# Mutating a minibinder against the acetolactate synthase small subunit

The surface this binder covers is a patch of β-strands, loops and adjoining helices on the small subunit of acetolactate synthase from Eisenbergiella. All structures and binding effects here are computed, and none has been measured.

Target, possibly one domain of the protein: MYRVTIGLTGDDRTFEQIKKQLNRSVEVIKVMDFTGIPVHLKELMFLRVSGCSQQDMTELFRLSHVLGTLVIDYGPSAALLQSVQTELKNDDLVSLFQSLFPGRIEIVRGGSVGTEEISLRGE

Starting minibinder, 65 residues: GRRRLEIEEDPSGRVLRVRRLGPVAADAKRFQLSLRSARAALRRIIAILMAADVSSFELTARELN

This is the structural model for those sequences.
């Protein structure tokens, strides 16, 4: 079984046509429309920083606390960070780290998964 | 114009990301689907999105055990 998350930029009529096509597909078990409901959307991202001085390593641990990421592995001159954030937030993190550590970043992104919020529904 | 797909697969082969024209906005229209485990189904979903009159889309598929 596949879990598939889709985001579109387009008008409401096109969106409804796509939703109808998806619901008619034999392979589709369930379609959840997240438009107009509060959801949690998160993406796993790994971010590797290489060529690190001792000062860089100290800064990476400080940045991880400020940015809400985790240093999950490290060595003498490299660190691996984990981020579980929205795609938009992860895009911002990528831009920041590319600015701070130009040419020294490797990134792997898992794409978003989503679920409906509980707190706004009273559950 | 350049209307190309960005396709990214993780090392395990269980996660596939497909994106056209960069990331979508935070207020983009969003679906979540459960599919039967078949690559043909994923190709059909992507074909529907490619044929649609949308300015951008992104899709993430994760194979569940």

The binder's third and fourth strands pair with the target's backbone, while its helix rests against the target's Gln21, Leu22 and Glu27. Each candidate mutates the working design, meaning the best binder so far, and is compared with it.

## Ser37→Thr + Arg39→Lys + Arg62→His

Ser37 rests on the target's Met1, Arg39 grazes its Tyr2, and Arg62 pairs backbones with its Arg3. Does this candidate have less predicted affinity than the working design?

Result: No, about the same, so the starting design stays. His62 keeps the backbone bond and reaches the target's Gly110 and Gly111, while Thr37 and Lys39 make only glancing contact.

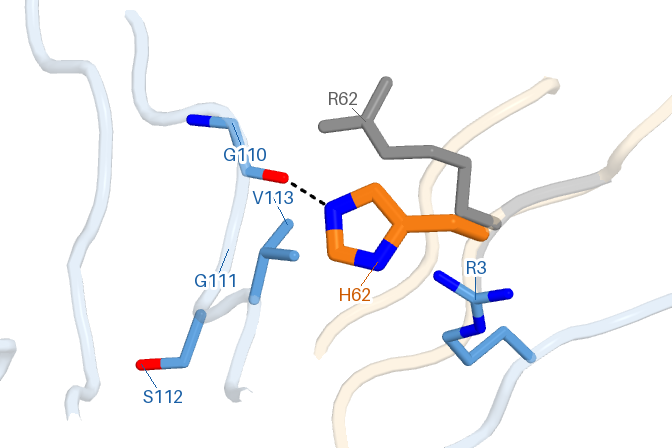
Arg62→His near the target's Arg3, Gly110 and Gly111, with the old side chain gray, the new one orange and target residues blue. Each close-up shows one of several predicted models, with close polar atoms joined by dashes; the text counts only contacts that most of the models share.

## Ser34→Asp + Leu35→Lys + Leu42→Val

Ser34 pairs with the target's Ile29 and Lys30 backbone. Leu35 packs against target Tyr2, Val4 and Val28, and Leu42 against that same tyrosine. Is the target predicted to be held more firmly?

Result: No, less firmly, and no reliable pose emerges. Putting charged lysine among nonpolar side chains is a plausible cause.

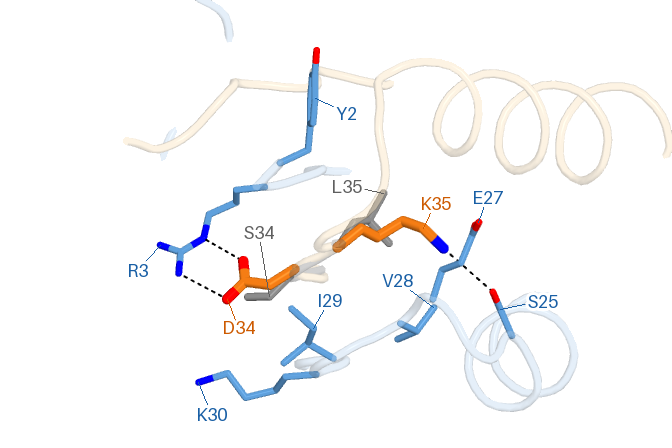
Leu35→Lys and Ser34→Asp near the target's Tyr2, Val28, Ile29 and Lys30.

## Arg30→Leu + Gln32→Ile + Ala61→Glu

Arg30 bonds to the target's Phe34 backbone, Gln32 lies against its Arg3 and Phe34, and Ala61 skims its first strand. Is predicted binding up, down or flat?

Result: Down, with the binder's placement uncertain. Glu61 may crowd a spot that suits a small residue, though the contacts single out no cause.

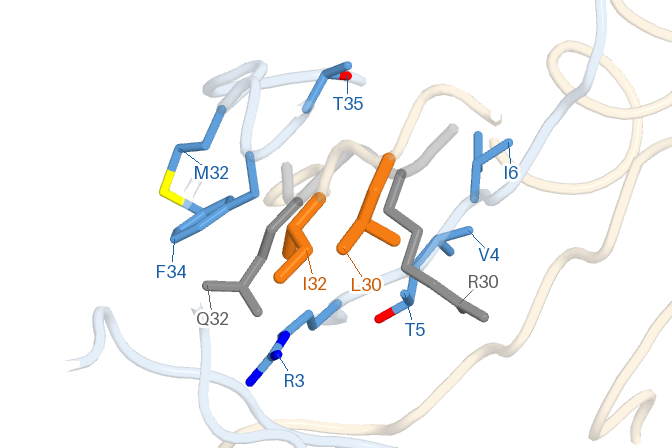
Gln32→Ile and Arg30→Leu near the target's Arg3, Met32 and Phe34.

## Arg17→Gln + Phe31→Tyr + Leu59→Phe

Arg17 forms salt bridges with the target's Glu43 and Glu87. Phe31 sits among target Ile6, Leu8, Phe15 and Leu22, and Leu59 covers target Val4 and Ile6. What does this do to modelled binding?

Result: It weakens it, leaving no dependable pose. Losing the positive charge and enlarging two packed side chains could each contribute.

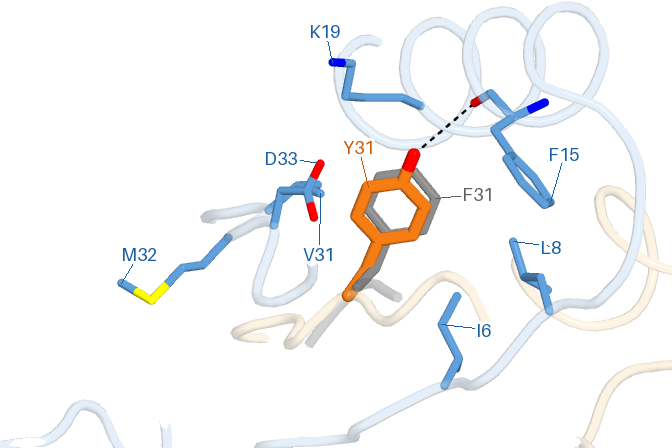
Phe31→Tyr near the target's Ile6, Leu8 and Phe15.

## Pro23→Ala + Glu63→Ala

Pro23 has no lasting target contact, and Glu63 leans on the target's Tyr2. Does predicted affinity fall?

Result: No, it is about level, and neither mutation is kept. Ala63 still meets that tyrosine, suggesting the acid group is dispensable, and Ala23 only brushes the target's Thr9.

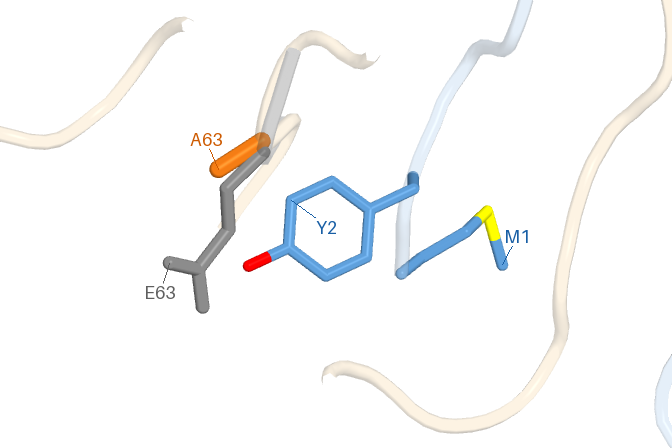
Glu63→Ala beside the target's Met1 and Tyr2.

## Arg19→Ala + Ser37→Phe

Arg19 lies near the like-charged target Arg109, and Ser37 touches target Met1. Would the modelled grip be firmer?

Result: No, about as firm, so the working design stands. Ala19 leaves the interface and Phe37 merely grazes the target's Glu27. Removing the possible repulsion brings no evident benefit in this combination.

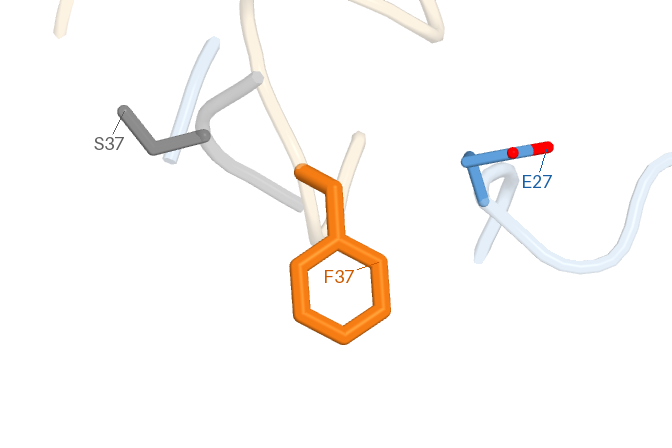
An overlay of Ser37→Phe beside the target's Glu27.

## Phe31→Glu + Gln32→Asp

Phe31 fills the nonpolar patch around the target's Phe15 and Leu22, while Gln32 pairs with its Met32 backbone. Up, down or flat for computed binding?

Result: Down, without a trustworthy pose. Glutamate probably cannot replace the ring's packing, and aspartate tends to disfavor strands.

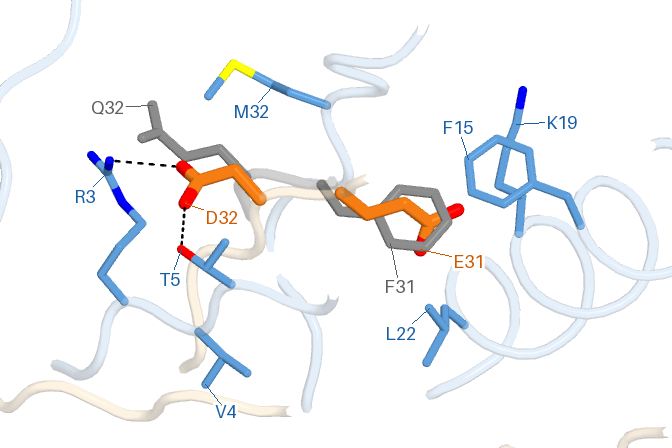
Phe31→Glu and Gln32→Asp near the target's Phe15, Leu22 and Met32.

## Val15→Thr + Leu35→Glu

Val15 skims the target's Gly110, and Leu35 nestles against its Tyr2, Val4 and Val28. How is binding expected to respond?

Result: It weakens, and the complex cannot be modelled with confidence. Candidates with either charge at position 35 have now lost ground, which suggests a need for a nonpolar residue, although neither tests it alone.

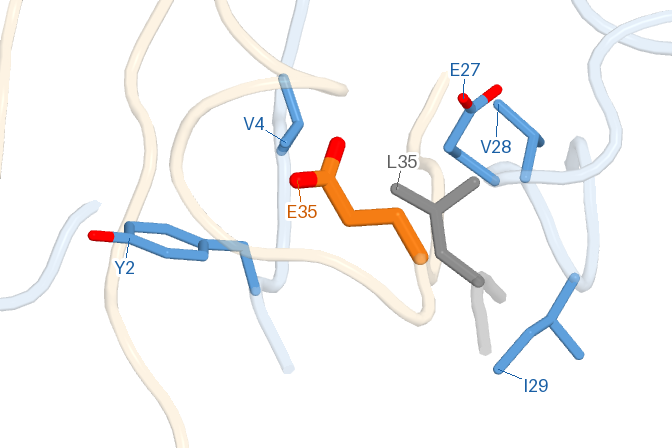
Leu35→Glu near the target's Tyr2, Val4 and Val28.

## Lys29→Asn + Ser55→Lys + Phe57→Tyr

Lys29 makes a salt bridge with the target's Asp12, Ser55 hydrogen-bonds to its Thr9, and Phe57 packs against its Leu8. Does this candidate retain less predicted affinity?

Result: Yes, less, and its pose is unresolved. Asparagine cannot supply the salt bridge, which is one possible explanation.

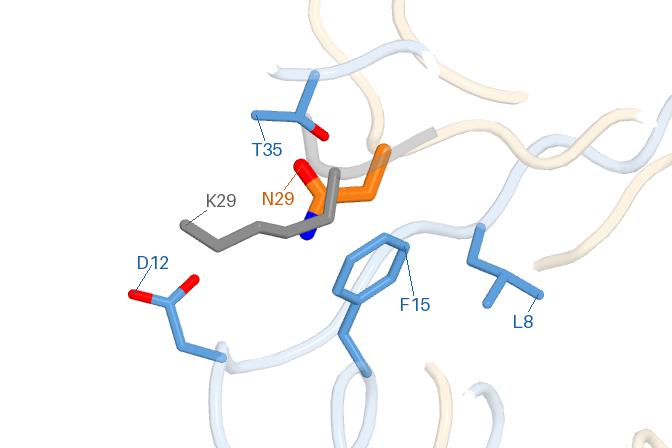
Lys29→Asn near the target's Leu8, Asp12 and Phe15.

## Leu33→Gln + Arg44→Lys

Leu33 is tucked among the target's Val4, Ile6, Leu22 and Val31, and Arg44 pairs with its Glu27 side chain. Does the model bind the target more firmly?

Result: No, less firmly, with no convincing placement. Lysine preserves the charge, so a polar amide in leucine's greasy site seems the likelier problem.

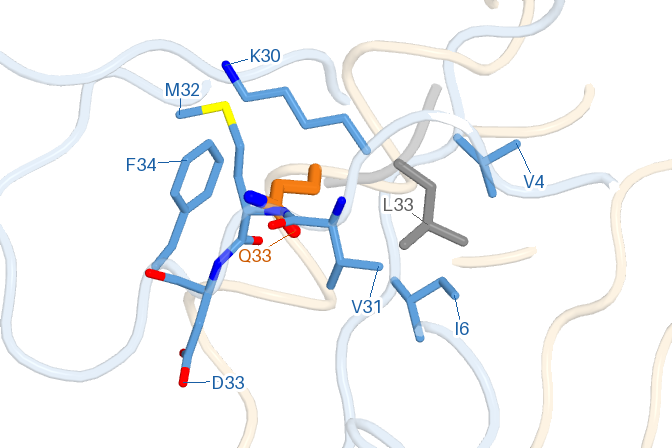
An overlay of Leu33→Gln near the target's Val4, Ile6 and Val31.

## Phe31→Tyr + Leu33→Ala + Ser37→Thr

Phe31 and Leu33 share the target's Ile6, Leu22 and Val31, while Ser37 meets its Met1. Does predicted binding go up, go down or stay flat?

Result: Down, and the pose is in doubt. Thr37 appeared earlier in a neutral candidate, so suspicion falls on the added hydroxyl at 31 and the lost bulk at 33.

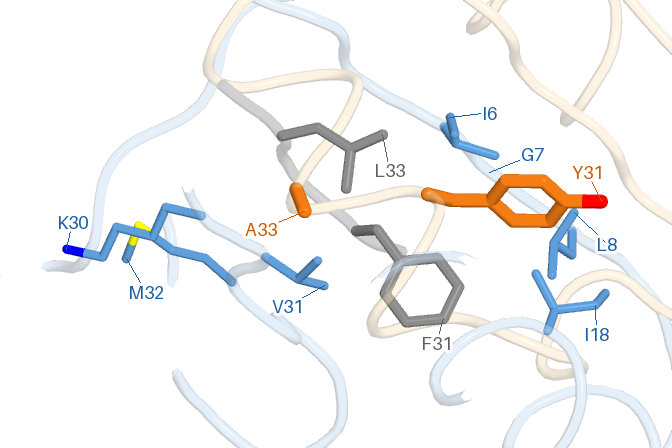
An overlay of Phe31→Tyr and Leu33→Ala near the target's Ile6, Leu8 and Val31.

## Ala28→Ser + Ser37→Val

Ala28 brushes the target's Leu8 and Thr9, and Ser37 rests on its Met1. What happens to predicted binding?

Result: It strengthens greatly, and this becomes the working design. Val37 pairs with the target's Tyr2 backbone and packs against its Val4 and Val28, the role Leu35 had. The binder's Lys29 moves its backbone bond from target Leu8 to Gly10, so the third strand appears to have slid by two residues.

Valine is compact, nonpolar and at home in strands, and may suit this site better than polar threonine or bulky phenylalanine. Ser28 only skims the target's Thr9 and Gly10, but the two mutations' shares cannot be separated.

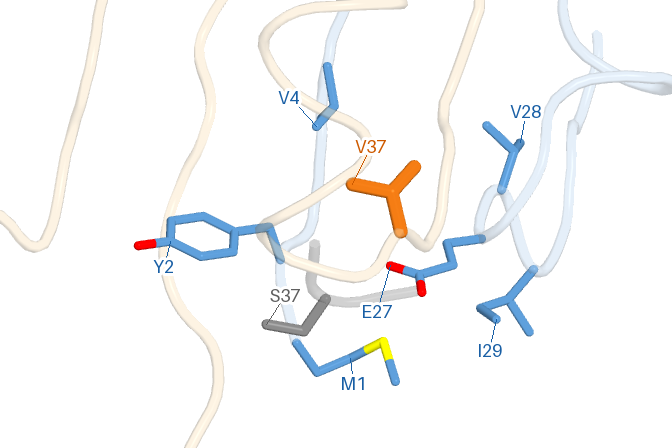
An overlay of Ser37→Val near the target's Tyr2, Val4 and Val28.

## Arg19→Tyr + Val37→Ala

Arg19 now forms a salt bridge with the target's Asp91, and Val37 packs against its Val4 and Val28. Is computed affinity lower than the working design's?

Result: Yes, far lower, with no credible pose. Tyrosine gives up the charge, and alanine is probably too small to fill valine's place.

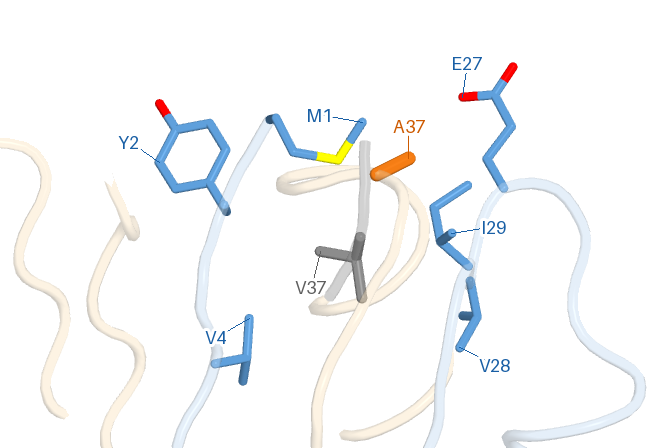
An overlay of Val37→Ala near the target's Tyr2, Val4 and Val28.

## Val37→Ala + Leu59→Lys

Val37 and Leu59 both press on the target's Val4, with Leu59 also covering its Ile6. Is a firmer hold predicted?

Result: No, a much looser one, and the placement is unreliable. Ala37 is common to two large losses, which implicates it, but lysine on this nonpolar strand could be costly too.

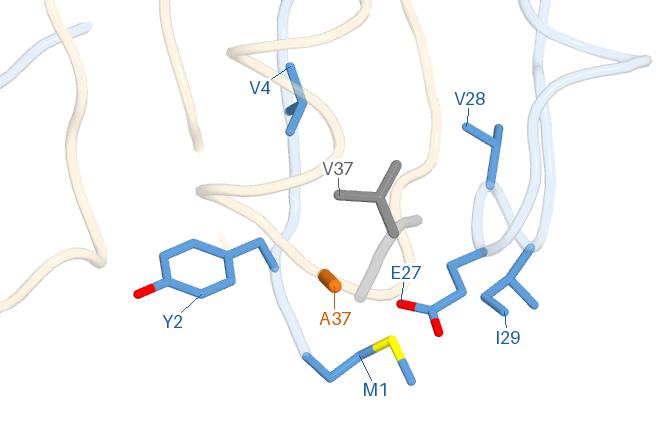
An overlay of Val37→Ala beside the target's Val4, Glu27 and Val28.

## Gln32→Tyr + Ala38→Tyr + Asn65→Gln

Gln32 now hydrogen-bonds to the target's Ile6 backbone and lies against its Phe34 and Leu41. Ala38 pairs with target Glu27, and Asn65 makes no steady contact. Up, down or flat for modelled binding?

Result: Up, and all three mutations join the working design. Tyr32 loses the bond to target Ile6 but adds packing on target Gly7, while Tyr38 extends onto target Ile29. Both keep their backbone pairing, and Gln65 stays clear. The rings plausibly help by covering more surface, though neither is tested alone.

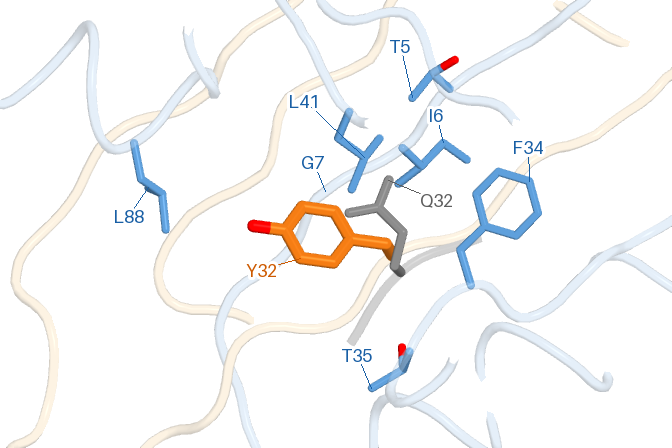
Gln32→Tyr near the target's Gly7, Phe34 and Leu41.

## Phe31→Ser + Ser56→Met + Glu58→Tyr

Phe31 now touches the target's Leu8, Asp11, Asp12, Phe15 and Thr35. Ser56 hydrogen-bonds to target Thr9, and Glu58 to target Ser112, close to the acidic Glu43 and Glu87. What is the predicted effect on binding?

Result: It weakens. Ser31 keeps its backbone bond but packs only against target Phe15, and Met56 trades a hydrogen bond for packing. Tyr58 bonds to target Glu43, while the binder's Arg17 loses its salt bridge there. These losses apparently outweigh any relief from removing an acid beside acids.

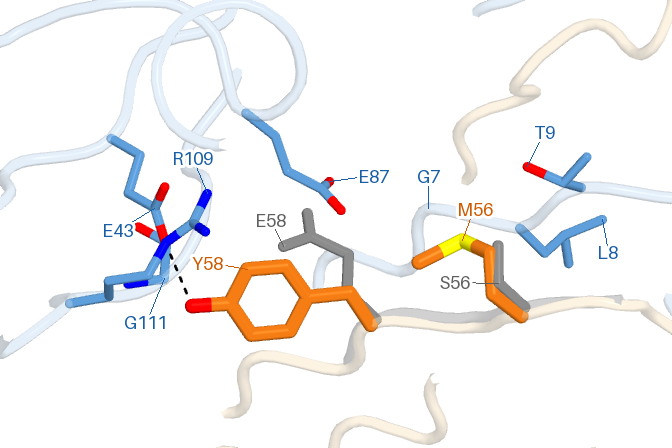
Glu58→Tyr and Ser56→Met near the target's Thr9, Glu43 and Glu87.

## Val37→Trp + Arg44→Asn + Phe57→Glu

Val37 fits against the target's Val4 and Val28, Arg44 sits near its like-charged Arg24, and Phe57 covers its Leu8. Is less affinity predicted?

Result: Yes, much less, and no pose is secure. Tryptophan may overfill the valine site, and glutamate is a poor partner for leucine.

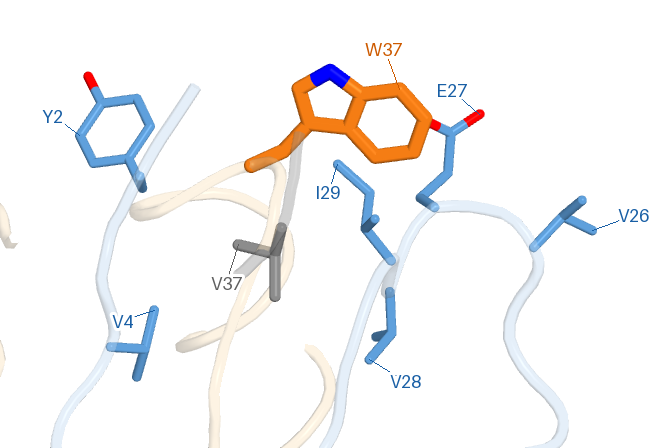
An overlay of Val37→Trp near the target's Tyr2, Val4 and Val28.

## Lys29→Arg + Leu33→Thr

Lys29 forms a salt bridge with the target's Asp12. Leu33 now pairs with the target's Ile6 backbone and packs against its Phe15, Lys19 and Asp33. Is the target expected to be bound more firmly?

Result: No, far less firmly, with the pose uncertain. Arginine keeps the charge, so the likelier cause is threonine, which, like glutamine and alanine, offers less nonpolar surface than leucine.

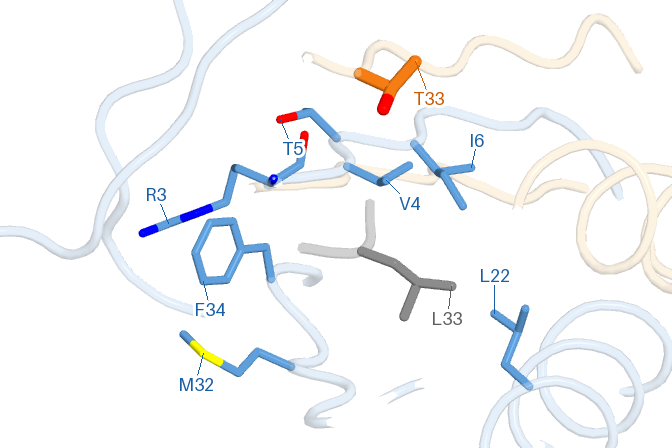
An overlay of Leu33→Thr near the target's Val4, Ile6 and Leu22.

## Ala41→Met + Arg62→Glu

Ala41 touches the target's Glu27. Arg62 bonds to the backbone of target Arg3 and Gly110 and lies on target Val113. Is predicted binding up, down or flat?

Result: Down. Met41 adds contact with target Ser25 and Val28, and Glu62 gains a salt bridge with target Arg3. However, Glu62 no longer reaches target Gly110 or Val113, and the binder's Arg17 loses its packing on target Arg109 and Gly111. Holding that loop may matter more than the new charge pair.

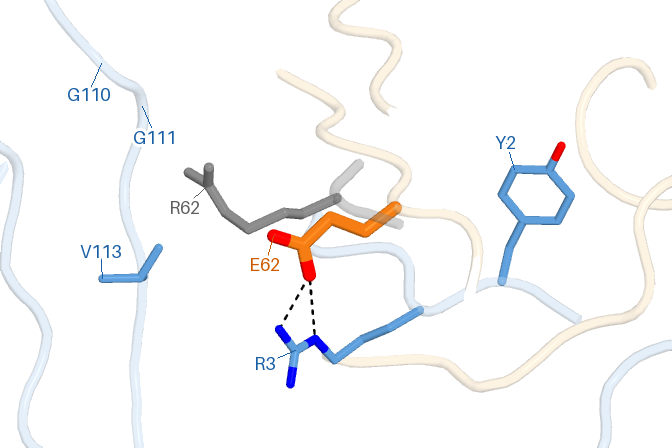
Arg62→Glu near the target's Arg3, Gly110 and Val113.

## The resulting design

The best design carries Ala28→Ser + Gln32→Tyr + Ser37→Val + Ala38→Tyr + Asn65→Gln. It is predicted to bind far better than the starting one, with a confidently modelled interface.

Its sequence: GRRRLEIEEDPSGRVLRVRRLGPVAADSKRFYLSLRVYRAALRRIIAILMAADVSSFELTARELQ

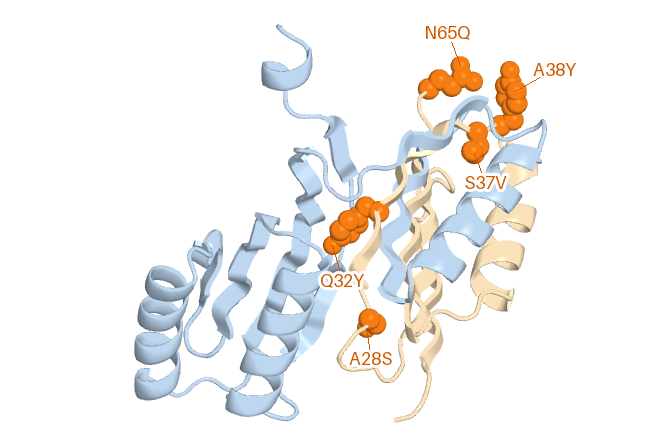
The whole final complex, with the target pale blue, the binder pale orange and side chains that differ from the start as orange spheres.

## What this target wants

The predictions favor a binder whose third and fourth strands both pair with the target's first strand and cover its Val4, Ile6 and Leu8. Nonpolar side chains carry this contact: the binder's Phe31, Leu33, Leu35, Val37, Phe57 and Leu59. Position 37 does best with valine, and tyrosines at binder positions 32 and 38 appear to add useful packing.

Around this core, the models favor positive residues facing the target's acids: Lys29 to Asp12, Arg17 to Glu43, and Arg19 to Glu87 and Asp91. The binder's Arg62 seems worth keeping against the target's Gly110 loop.

They disfavor charged, polar or much smaller residues in the nonpolar core, and a large ring in Val37's packed site. Because mutations always come in groups here, each single-position preference remains an inference.